The target is the cell division control protein 45 homolog from Saccharolobus solfataricus.

Target sequence: MVKRNSKEIVMEVFLGEPNNQEIREVVRNVYSKDNLCLSAYYSIEPILFSFIISKNTKNSFTLSFIPEECETQIRLDANGKWIIDNKKKYFLGQNSFCSYLPITAEDVLPIVSCIITSTILDRRSLSEWELETIREMEKFDMTIEKNLKIPAYKTLPAFLSLMFSLDPYIPGISGNRENAISLIREVNASEISKLEDLNESQLNTLLFRIISTIVKENPKFTRDDIITDRFFYLDYDILELAFSLIYSFDTIGSNEILQFVLSSSYAEALISRFRQTLSKGFSINSIENKQSYYIVETSNLTSPLLAQIILLQLQKIRRDKMIVIRDNDRLFTSRFFIPSVKKEGLIKIDDRVKNLIGI

Starting nanobody, numbered sequentially along the chain: QLQLVESGGGLVQPGGSLRLSCEASGFTFSSYAMYWYRQAPGKQRELVAFISSGGSTYYADSVKGRFTISRDNAKNTVYLQMNSLRPEDTAIYYCVTYTREGDRITIYWGKGTPVTVSS

Here is the predicted structure of the unmutated complex.
């Protein structure tokens, strides 16, 4: 009788790089169906992808958040993103689902918004495939330029652009009107100056102060993290629009995404709502690390997803537990963090919700 | 079963007028936004106008001031009044809505009504 234990071989599935042409063909086949049922996970990217496709279906389209209900499925696992169609699986790596959609004039804004939102939520740079996809939109007057990763730097007073910056999050400046104004005055600019209007000396001083501040929390932060490719379409700053989508998705729900896809002028409502919210100021006051969740005490920051985006940059949390916001005596999260609860938007943590999610 | 049935399309001369209707059934009409899309030959579907459940309206720039969307919740009907028609308004016009039932969002397209603007 053999007494030695056989060496266990752990077989990892070697997924390799995405086959972008094969995936594009699969997406074109899905895109062309007259009737489509699509199962997706509850996040902005799969929802945007699904609703963009729905505009080309001739009869009916159903988006289901019930796992595996439909034969066409969009999934995310530890390895990355997948499309399942007709029982075949196609691996996308980290690439946005929207980077494989046919590019049309009508859909430029939702497609680019989907790709940029995907990079924010995934905390990654654009892939070469994604950047090539966005460059194809230049024929529809998409503008691409290397510039400040600060929202609305061409259109808002500089202190508001700084106050509204969530990625990068600028400690002491983001969400703080008085400190944002003080910083603009320190670089010898007027309160009404736009970041775009700063001269080289003013801009270099401002960037030094921002980088110096961020490096205290993230020592690896460099000039290359705040001078990046910027994308503009029809006067929209796509970075600002992406955060506006995240805010409304997380606090209100998927219907806001549908309205945006069905009428791209809804972007104005999304941006206006987000700016009004941020203009009140906000702060993150404390973090409690519990066994199955983080409790984040905030003032005027109601989106748990935006809180996660900020706290990951500050290296205060890991992406391993849900975010619960405490704002005064209110304790809540959002469906993004507890997708098994069918209610969208902000979800009060009461006894029913605790029983549903096992806490 | 949800249904959207468009009517009122036809042939009209430039500068003329048409009124499209979309009769809806199988859902609580007054609770949902209603959309008009159009698709010209060889072109993609494009939004023309929509009206929210509360009566707020939107118009594409190409039709603003010439087209008016309205709804009659008692008749479960949405209308598109098209005035000062131009040859570039030639398209199939579709009525669109969506519904939500639990974890399912379903988007419904009518079969369309053709509009031809030519002399």
């Amino acid at each position: 009788m053999v007494k030695r234990n056989s060496k266990e071989i752990v077989m990892e599935v070697f997924l390799g790089e995405p086959n972008n042409q094969e995936i594009r063909e699969v997406v074109r086949n899905v895109y062309s169906k007259d009737n489509l049922c699509l199962s997706a996970y509850y996040s902005i990217e799969p929802i945007l992808f699904s609703f963009i496709i729905s505009k080309n279906t001739k009869n009916s389209f159903t988006l289901s958040f019930i796992p595996e209900e439909c034969e066409t499925q969009i999934r995310l696992d530890a390895n990355g993103k997948w499309i399942i169609d007709n029982k075949k699986k196609y691996f996308l790596g980290q690439n946005s689902f929207c980077s494989y959609l046919p590019i049309t004039a009508e859909d430029v804004l939702p497609i680019v918004s989907c790709i940029i939102t995907s990079t924010i939520l995934d905390r990654r740079s654009l892939s070469e495939w994604e950047l090539e996809t966005i460059r194809e939109m230049e024929k529809f007057d998409m503008t691409i330029e290397k510039n400040l990763k600060i929202p609305a730097y061409k259109t808002l007073p500089a202190f508001l652009s700084l106050m509204f910056s969530l990625d990068p999050y600028i400690p002491g400046i983001s969400g703080n009107r008085e400190n944002a104004i003080s910083l603009i005055r320190e670089v010898n600019a007027s309160e009404i100056s736009k970041l775009e209007d700063l001269n080289e000396s003013q801009l270099n001083t401002l960037l030094f102060r921002i980088i110096s501040t961020i490096v205290k929390e993230n020592p690896k932060f460099t000039r290359d993290d705040i001078i990046t490719d910027r994308f503009f379409y029809l006067d929209y700053d796509i970075l600002e629009l992406a955060f506006s989508l995240i805010y409304s998705f997380d606090t209100i729900g998927s219907n806001e995404i549908l309205q945006f896809v069905l009428s791209s002028s809804y972007a104005e409502a999304l941006i206006s709502r987000f700016r009004q919210t941020l203009s009140k100021g906000f702060s993150i006051n404390s973090i409690e690390n519990k066994q199955s969740y983080y409790i984040v005490e905030t003032s005027n920051l109601t989106s748990p997803l935006l809180a996660q985006i900020i706290l990951l940059q500050l290296q205060k949390i890991r992406r391993d537990k849900m975010i619960v916001i405490r704002d005064n005596d209110r304790l809540f999260t959002s469906r993004f963090f507890i997708p098994s609860v069918k209610k969208e938007g902000l979800i009060k943590i009461d006894d029913r919700v605790k029983n549903l999610i096992g806490i | 079963q949800l249904q959207l049935v468009e009517s009122g399309g036809g042939l009209v001369q430039p500068g003329g007028s048409l009124r499209l209707s979309c009769e809806a059934s199988g859902f609580t009409f007054s609770s949902y936004a209603m959309y008009w899309y159009r698709q010209a030959p060889g072109k993609q579907r494009e939004l023309v106008a929509f009206i929210s459940s509360g009566g707020s309206t939107y118009y594409a720039d190409s039709v603003k001031g010439r087209f008016t969307i309205s709804r009659d919740n008692a008749k479960n009907t949405v209308y598109l009044q098209m005035n000062s028609l131009r040859p570039e308004d030639t398209a199939i016009y579709y009525c669109v809505t969506y519904t939500r039932e639990g974890d399912r969002i379903t988007i419904y397209w009518g079969k369309g009504t053709p509009v031809t603007v030519s002399s």

All structures and binding changes here are computed predictions, not laboratory measurements.

## Step 1: Position 35

The binder's CDR1 takes one substitution, tyrosine 35 to phenylalanine, at a ring that rests against target Leu262. Affinity is expected to stay about the same. Phenylalanine keeps that contact, which suggests the hydroxyl adds little. The starting design remains the running best.

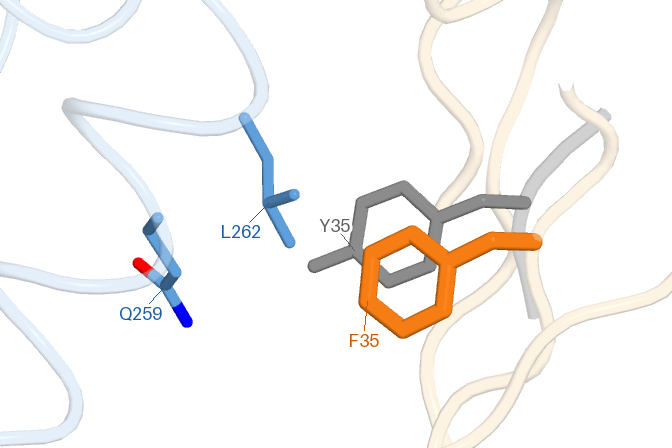
Tyrosine 35 to phenylalanine, with the old side chain gray, the new one orange, and target Gln259 and Leu262 blue. The close-ups each come from a single predicted structure, whose polar contacts are dashed; a bond that most other predictions lack is treated as absent in the text.

## Step 2: Position 13

Glutamine 13 to lysine alters a framework residue with no lasting target contact. No real change in affinity is expected, and the substitution is dropped. Lysine does not engage the target either.

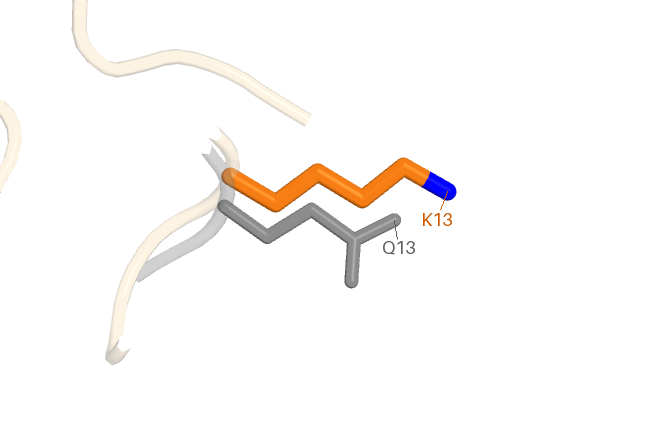
Glutamine 13 to lysine, with no target residue near enough to draw.

## Step 3: Positions 37, 52, 77 and 111

This step combines tyrosine 37 to phenylalanine, serine 52 to phenylalanine, threonine 77 to serine and lysine 111 to glutamine. Of the old residues, only framework Tyr37 engages the target, hydrogen bonding to its Leu262 backbone. The set is expected to enhance affinity and becomes the running best.

Phe37 now lies against target Leu262, and Phe52 in CDR2 reaches target Gln259. Binder Tyr35 gains a hydrogen bond to that glutamine, while binder Tyr98 loses one to target Asn255. The added aromatic packing plausibly outweighs the lost bonds, though no substitution can be credited alone.

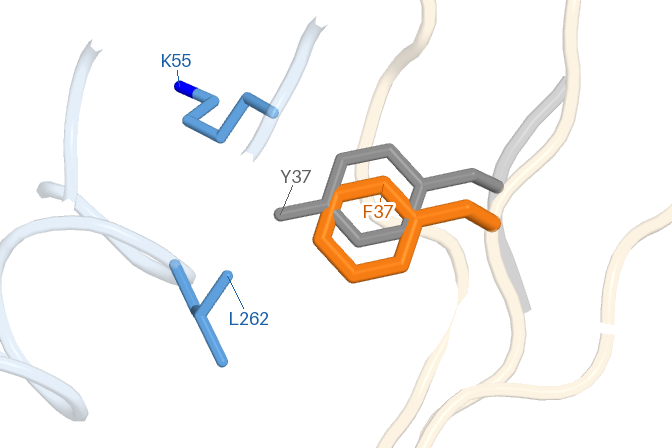
Tyrosine 37 to phenylalanine, beside target Lys55 and Leu262.

## Step 4: Positions 44 and 47

Glutamine 44 to glutamate and leucine 47 to phenylalanine change framework residues that touch target Thr104 and Ser263, respectively. The pair is expected to leave affinity much as it is, and is not kept.

Both contacts survive, Phe47 also reaches target Leu262, and binder Phe50, Phe52 and Tyr58 meet target Tyr266. However, binder Trp109 loses its contacts with target Lys55 and Asn59, so gains and losses may cancel.

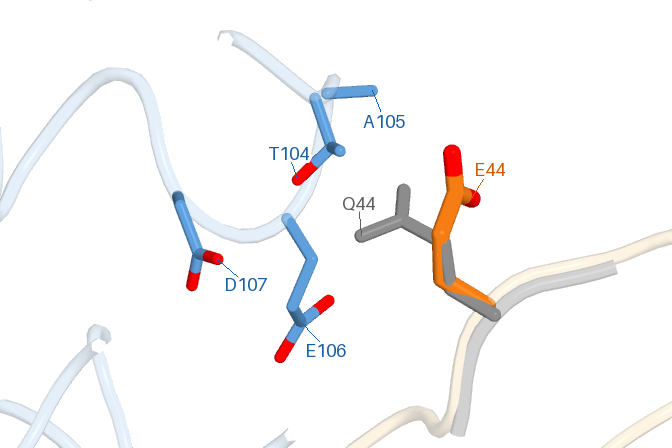
Glutamine 44 to glutamate, near target Thr104, Ala105, Glu106 and Asp107.

## Step 5: Positions 35, 47 and 49

Tyrosine 35 to phenylalanine and leucine 47 to phenylalanine come with alanine 49 to serine. In the running best, Tyr35 contacts target Gln259 and Leu262, Leu47 touches target Ser263, and Ala49 has no stable partner. Expected affinity hardly moves, so the running best stands.

Without a hydroxyl, Phe35 cannot bond to Gln259, and binder Trp109 loses its backbone bond to target Asn59. New hydrogen bonds may compensate, including those from binder Gln44 and the Phe47 backbone to target Glu106.

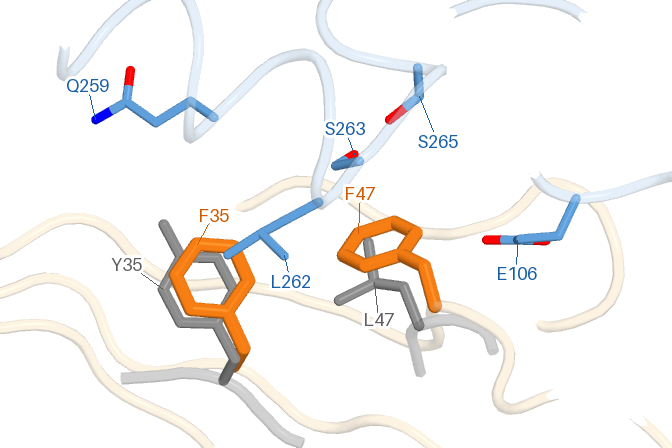
Leucine 47 and tyrosine 35 each to phenylalanine, with target Glu106, Gln259, Leu262 and Ser263.

## Step 6: Positions 35, 47 and 92

The same two phenylalanine substitutions now accompany isoleucine 92 to valine, at a framework site outside the interface. Again affinity is expected to hold level, and nothing carries forward. Phe35 and Phe47 still touch target Leu262 and Ser263. CDR2 gains contact with target Tyr266, perhaps offset by CDR3 losing packing against target Thr62 and Ile66.

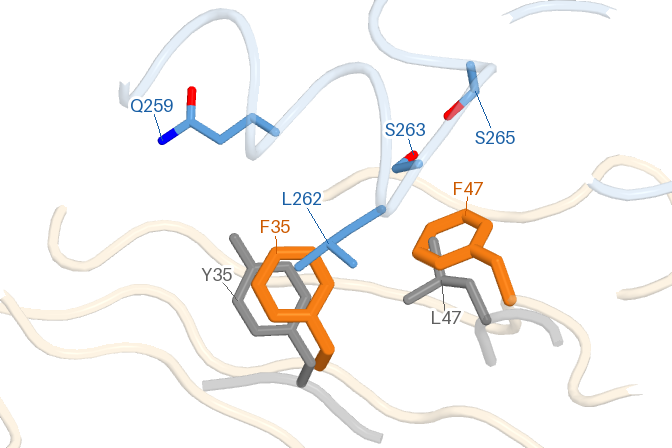
Leucine 47 and tyrosine 35 each to phenylalanine, with target Gln259, Leu262, Ser263 and Ser265.

## Step 7: Positions 104, 105 and 107

CDR3 receives arginine 104 to tyrosine, isoleucine 105 to valine and isoleucine 107 to tyrosine. Arg104 touches target Thr62 and forms a salt bridge with target Glu69. Both isoleucines press against target Phe51 and pair their backbones with the target strand, at Leu63 and Phe61 respectively; Ile107 also touches target Leu258.

The trio is expected to reduce affinity sharply and is discarded. The binder can no longer be placed reliably, so there are no new contacts to interpret. Losing the charge pair and reshaping two hydrophobic side chains could disrupt the strand pairing, but the effects cannot be separated.

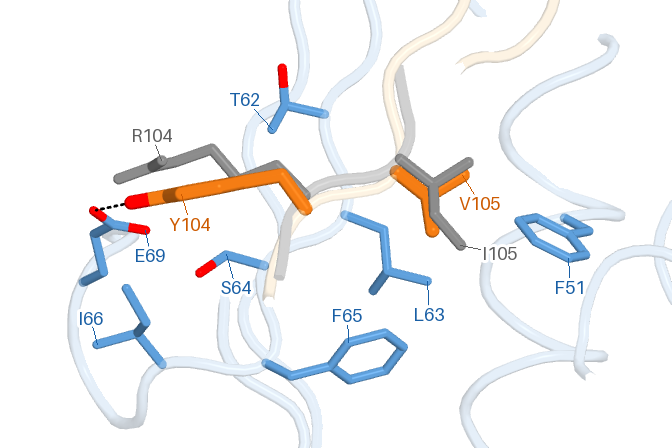
Arginine 104 to tyrosine and isoleucine 105 to valine, with target Phe51, Thr62 through Ile66, and Glu69.

## Step 8: Positions 2, 13 and 114

Leucine 2 to valine, glutamine 13 to lysine and proline 114 to leucine all affect framework sites with no persistent target contact. Together they are expected to enhance affinity slightly, and they join the running best. None of the new residues engages the target. Binder Arg104 picks up contact with target Ile66, but the contacts offer no clear explanation.

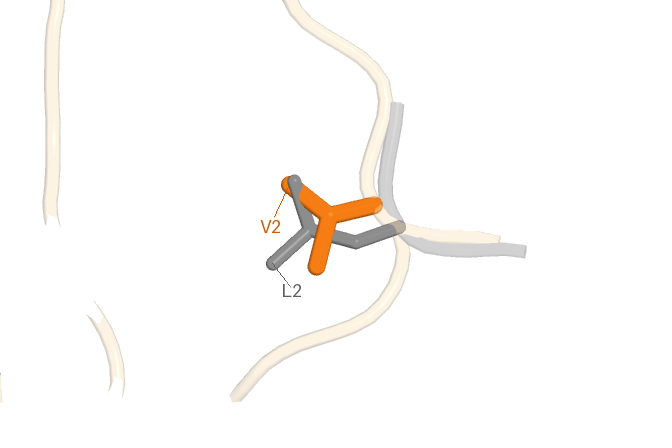
Leucine 2 to valine, with no target residue within drawing range.

## Step 9: Positions 35, 44, 47 and 49

Tyrosine 35 to phenylalanine, glutamine 44 to glutamate, leucine 47 to phenylalanine and alanine 49 to serine are tried together. On the target, Tyr35 contacts Gln259 and Leu262, Gln44 touches Thr104, and Leu47 touches Ser263. The expectation is essentially unchanged affinity, so the set is left behind.

Phe47 adds contact with target Leu262, while the bond to Gln259 disappears and binder Tyr108 leaves target Ser60. It looks like another even trade.

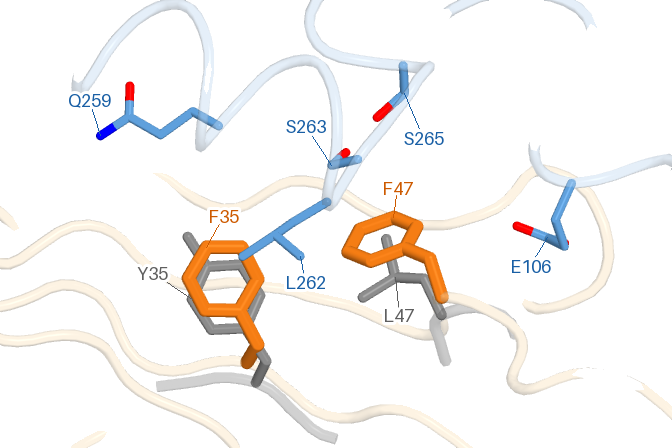
Leucine 47 and tyrosine 35 each to phenylalanine, among target Glu106, Gln259, Leu262 and Ser263.

## Step 10: Positions 47, 58, 78 and 87

Here leucine 47 to phenylalanine joins tyrosine 58 to arginine, valine 78 to leucine and proline 87 to alanine. Leu47 touches target Ser263, and Tyr58 in CDR2 both leans on and hydrogen bonds to target Ser265. The other two have no regular partners. This combination is expected to reduce affinity and is rejected.

Arg58 bonds to target Ser263 and Ser265 and touches Tyr266, while binder Tyr35 and Arg104 lose target Gln259 and Ile66, respectively. A flexible, charged side chain may replace the ring poorly despite its hydrogen bonds, though the accompanying substitutions could contribute.

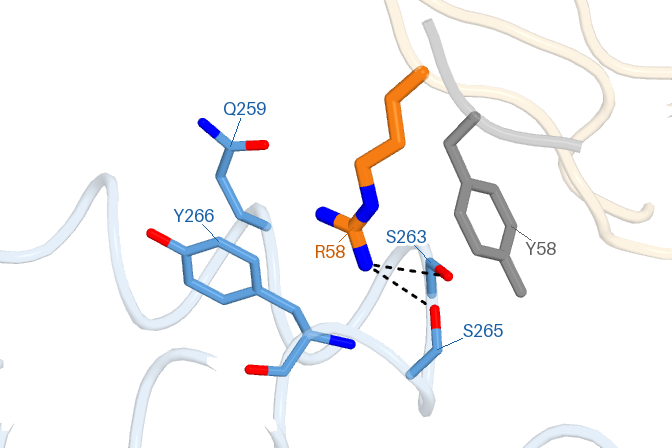
Tyrosine 58 to arginine, with target Gln259, Ser263, Ser265 and Tyr266.

## Step 11: Positions 1, 44 and 50

The substitutions are glutamine 1 to glutamate, glutamine 44 to glutamate and phenylalanine 50 to alanine. Gln1 has no settled contact, Gln44 touches target Thr104, and Phe50 only grazes target Gln259 and Ser263. Reduced affinity is expected, and the running best stays.

Ala50 makes no lasting contact, and binder Tyr35 and Phe52 both lose Gln259. Glu44 bonds to the target's Ala105 backbone but also sits against its Glu106. Lost support around CDR2 or crowded negative charges might be responsible.

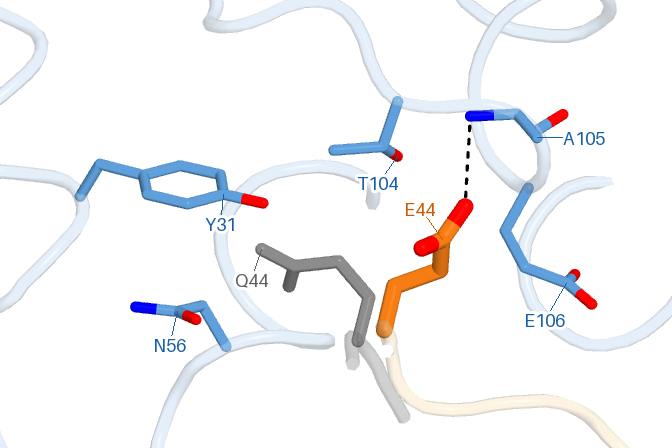
Glutamine 44 to glutamate, with target Tyr31, Asn56, Thr104, Ala105 and Glu106.

## Step 12: Position 58

Tyrosine 58 to arginine is tested alone, replacing the ring that contacts target Ser265. It is expected to reduce affinity, though with some doubt, and is not adopted. This time Arg58 finds no stable partner. Both arginine variants give up packing against Ser265, consistent with an aromatic ring suiting this surface better.

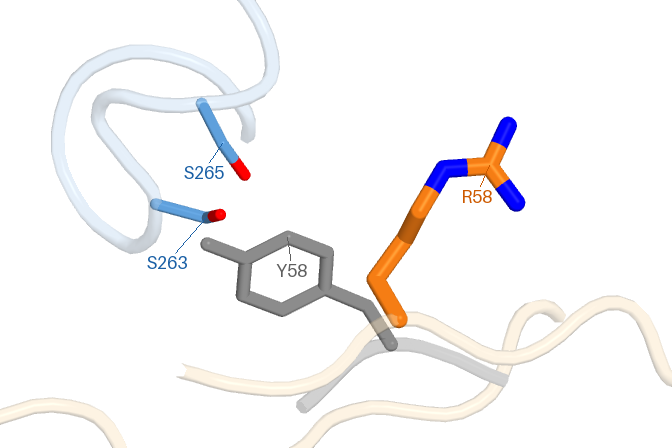
Tyrosine 58 to arginine, near target Ser263 and Ser265.

## Step 13: Positions 23, 47, 49 and 50

Glutamate 23 to alanine accompanies leucine 47 to phenylalanine, alanine 49 to serine and phenylalanine 50 to alanine. Leu47 touches target Ser263, Phe50 brushes target Gln259 and Ser263, and the others lack firm contacts. The set is expected to enhance affinity and becomes the running best.

Phe47 keeps Ser263 and bonds through its backbone to target Glu106, while binder Phe52 and Tyr58 settle against target Tyr266. Shrinking residue 50 may make room for the larger residue 47, since earlier sets containing just one of those substitutions bring no gain. That pairing is never isolated, however, and Ala23 or Ser49 may also matter.

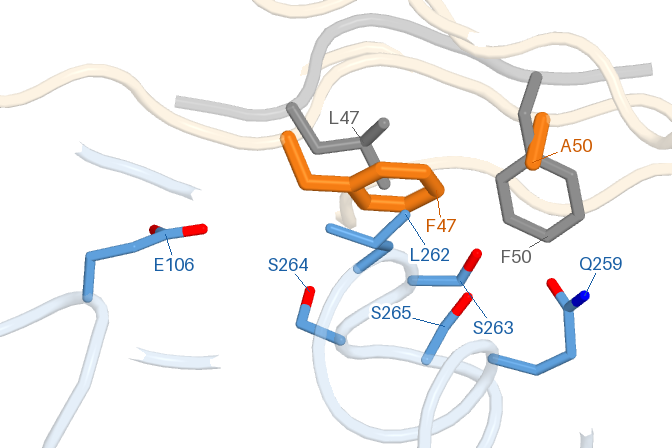
Leucine 47 to phenylalanine and phenylalanine 50 to alanine, with target Glu106, Gln259 and Leu262 through Ser265.

## Step 14: Positions 98 and 105

CDR3 takes tyrosine 98 to isoleucine and isoleucine 105 to phenylalanine. Tyr98 hydrogen bonds to target Asn255 and touches target Leu258, while Ile105 contacts target Phe51 and Leu63. The pair is expected to reduce affinity greatly and is dropped.

Ile98 touches target Leu258 and Leu262 but loses Asn255. Phe105 keeps its backbone bond and spreads across target Phe51, Leu63 and Phe65. Elsewhere, binder Tyr35, Arg45 and Phe52 each lose a contact. The missing tyrosine or the extra bulk at 105 may shift how the binder sits.

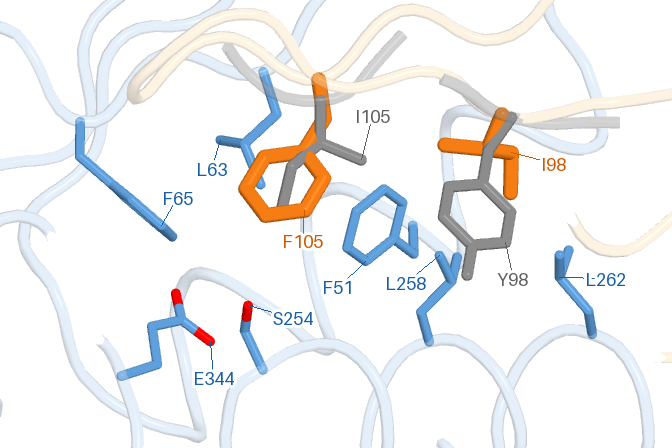
Isoleucine 105 to phenylalanine and tyrosine 98 to isoleucine, with target Phe51, Leu63, Phe65, Leu258 and Leu262.

## What the predictions favor

The overall best design carries the substitutions from steps 3, 8 and 13, which together are expected to enhance affinity greatly over the start.

Final sequence: QVQLVESGGGLVKPGGSLRLSCAASGFTFSSYAMYWFRQAPGKQREFVSAIFSGGSTYYADSVKGRFTISRDNAKNSVYLQMNSLRPEDTAIYYCVTYTREGDRITIYWGQGTLVTVSS

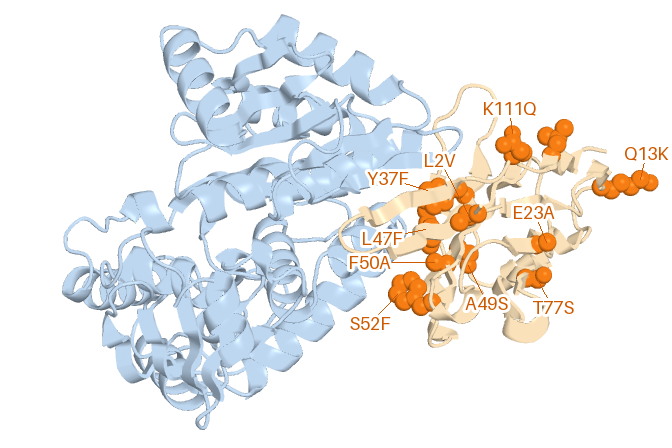
The final complex, with the target pale blue, the binder pale orange and side chains that differ from the start as orange spheres.

The predictions favor a CDR3 that pairs its backbone with target Phe61, Leu63 and Phe65, with binder Ile105 and Ile107 against target Phe51. Around that core, binder Arg100, Asp103 and Arg104 form salt bridges with target Glu344, Arg335 and Glu69, respectively. Binder Tyr98 bonds to target Asn255, and binder Trp109 holds target Ser54, Lys55 and Asn59.

Facing target Gln259 through Tyr266, the favored binder side chains are aromatic: tyrosine or phenylalanine at 35, phenylalanine at 37 and 52, and tyrosine at 58. Phe47 is part of a gain only in the set that includes Ala50.

The predictions argue against either set of CDR3 replacements tried here, and probably against arginine at 58, while Glu44 shows no benefit. Extra contacts alone are a poor guide, since they often come at the expense of others.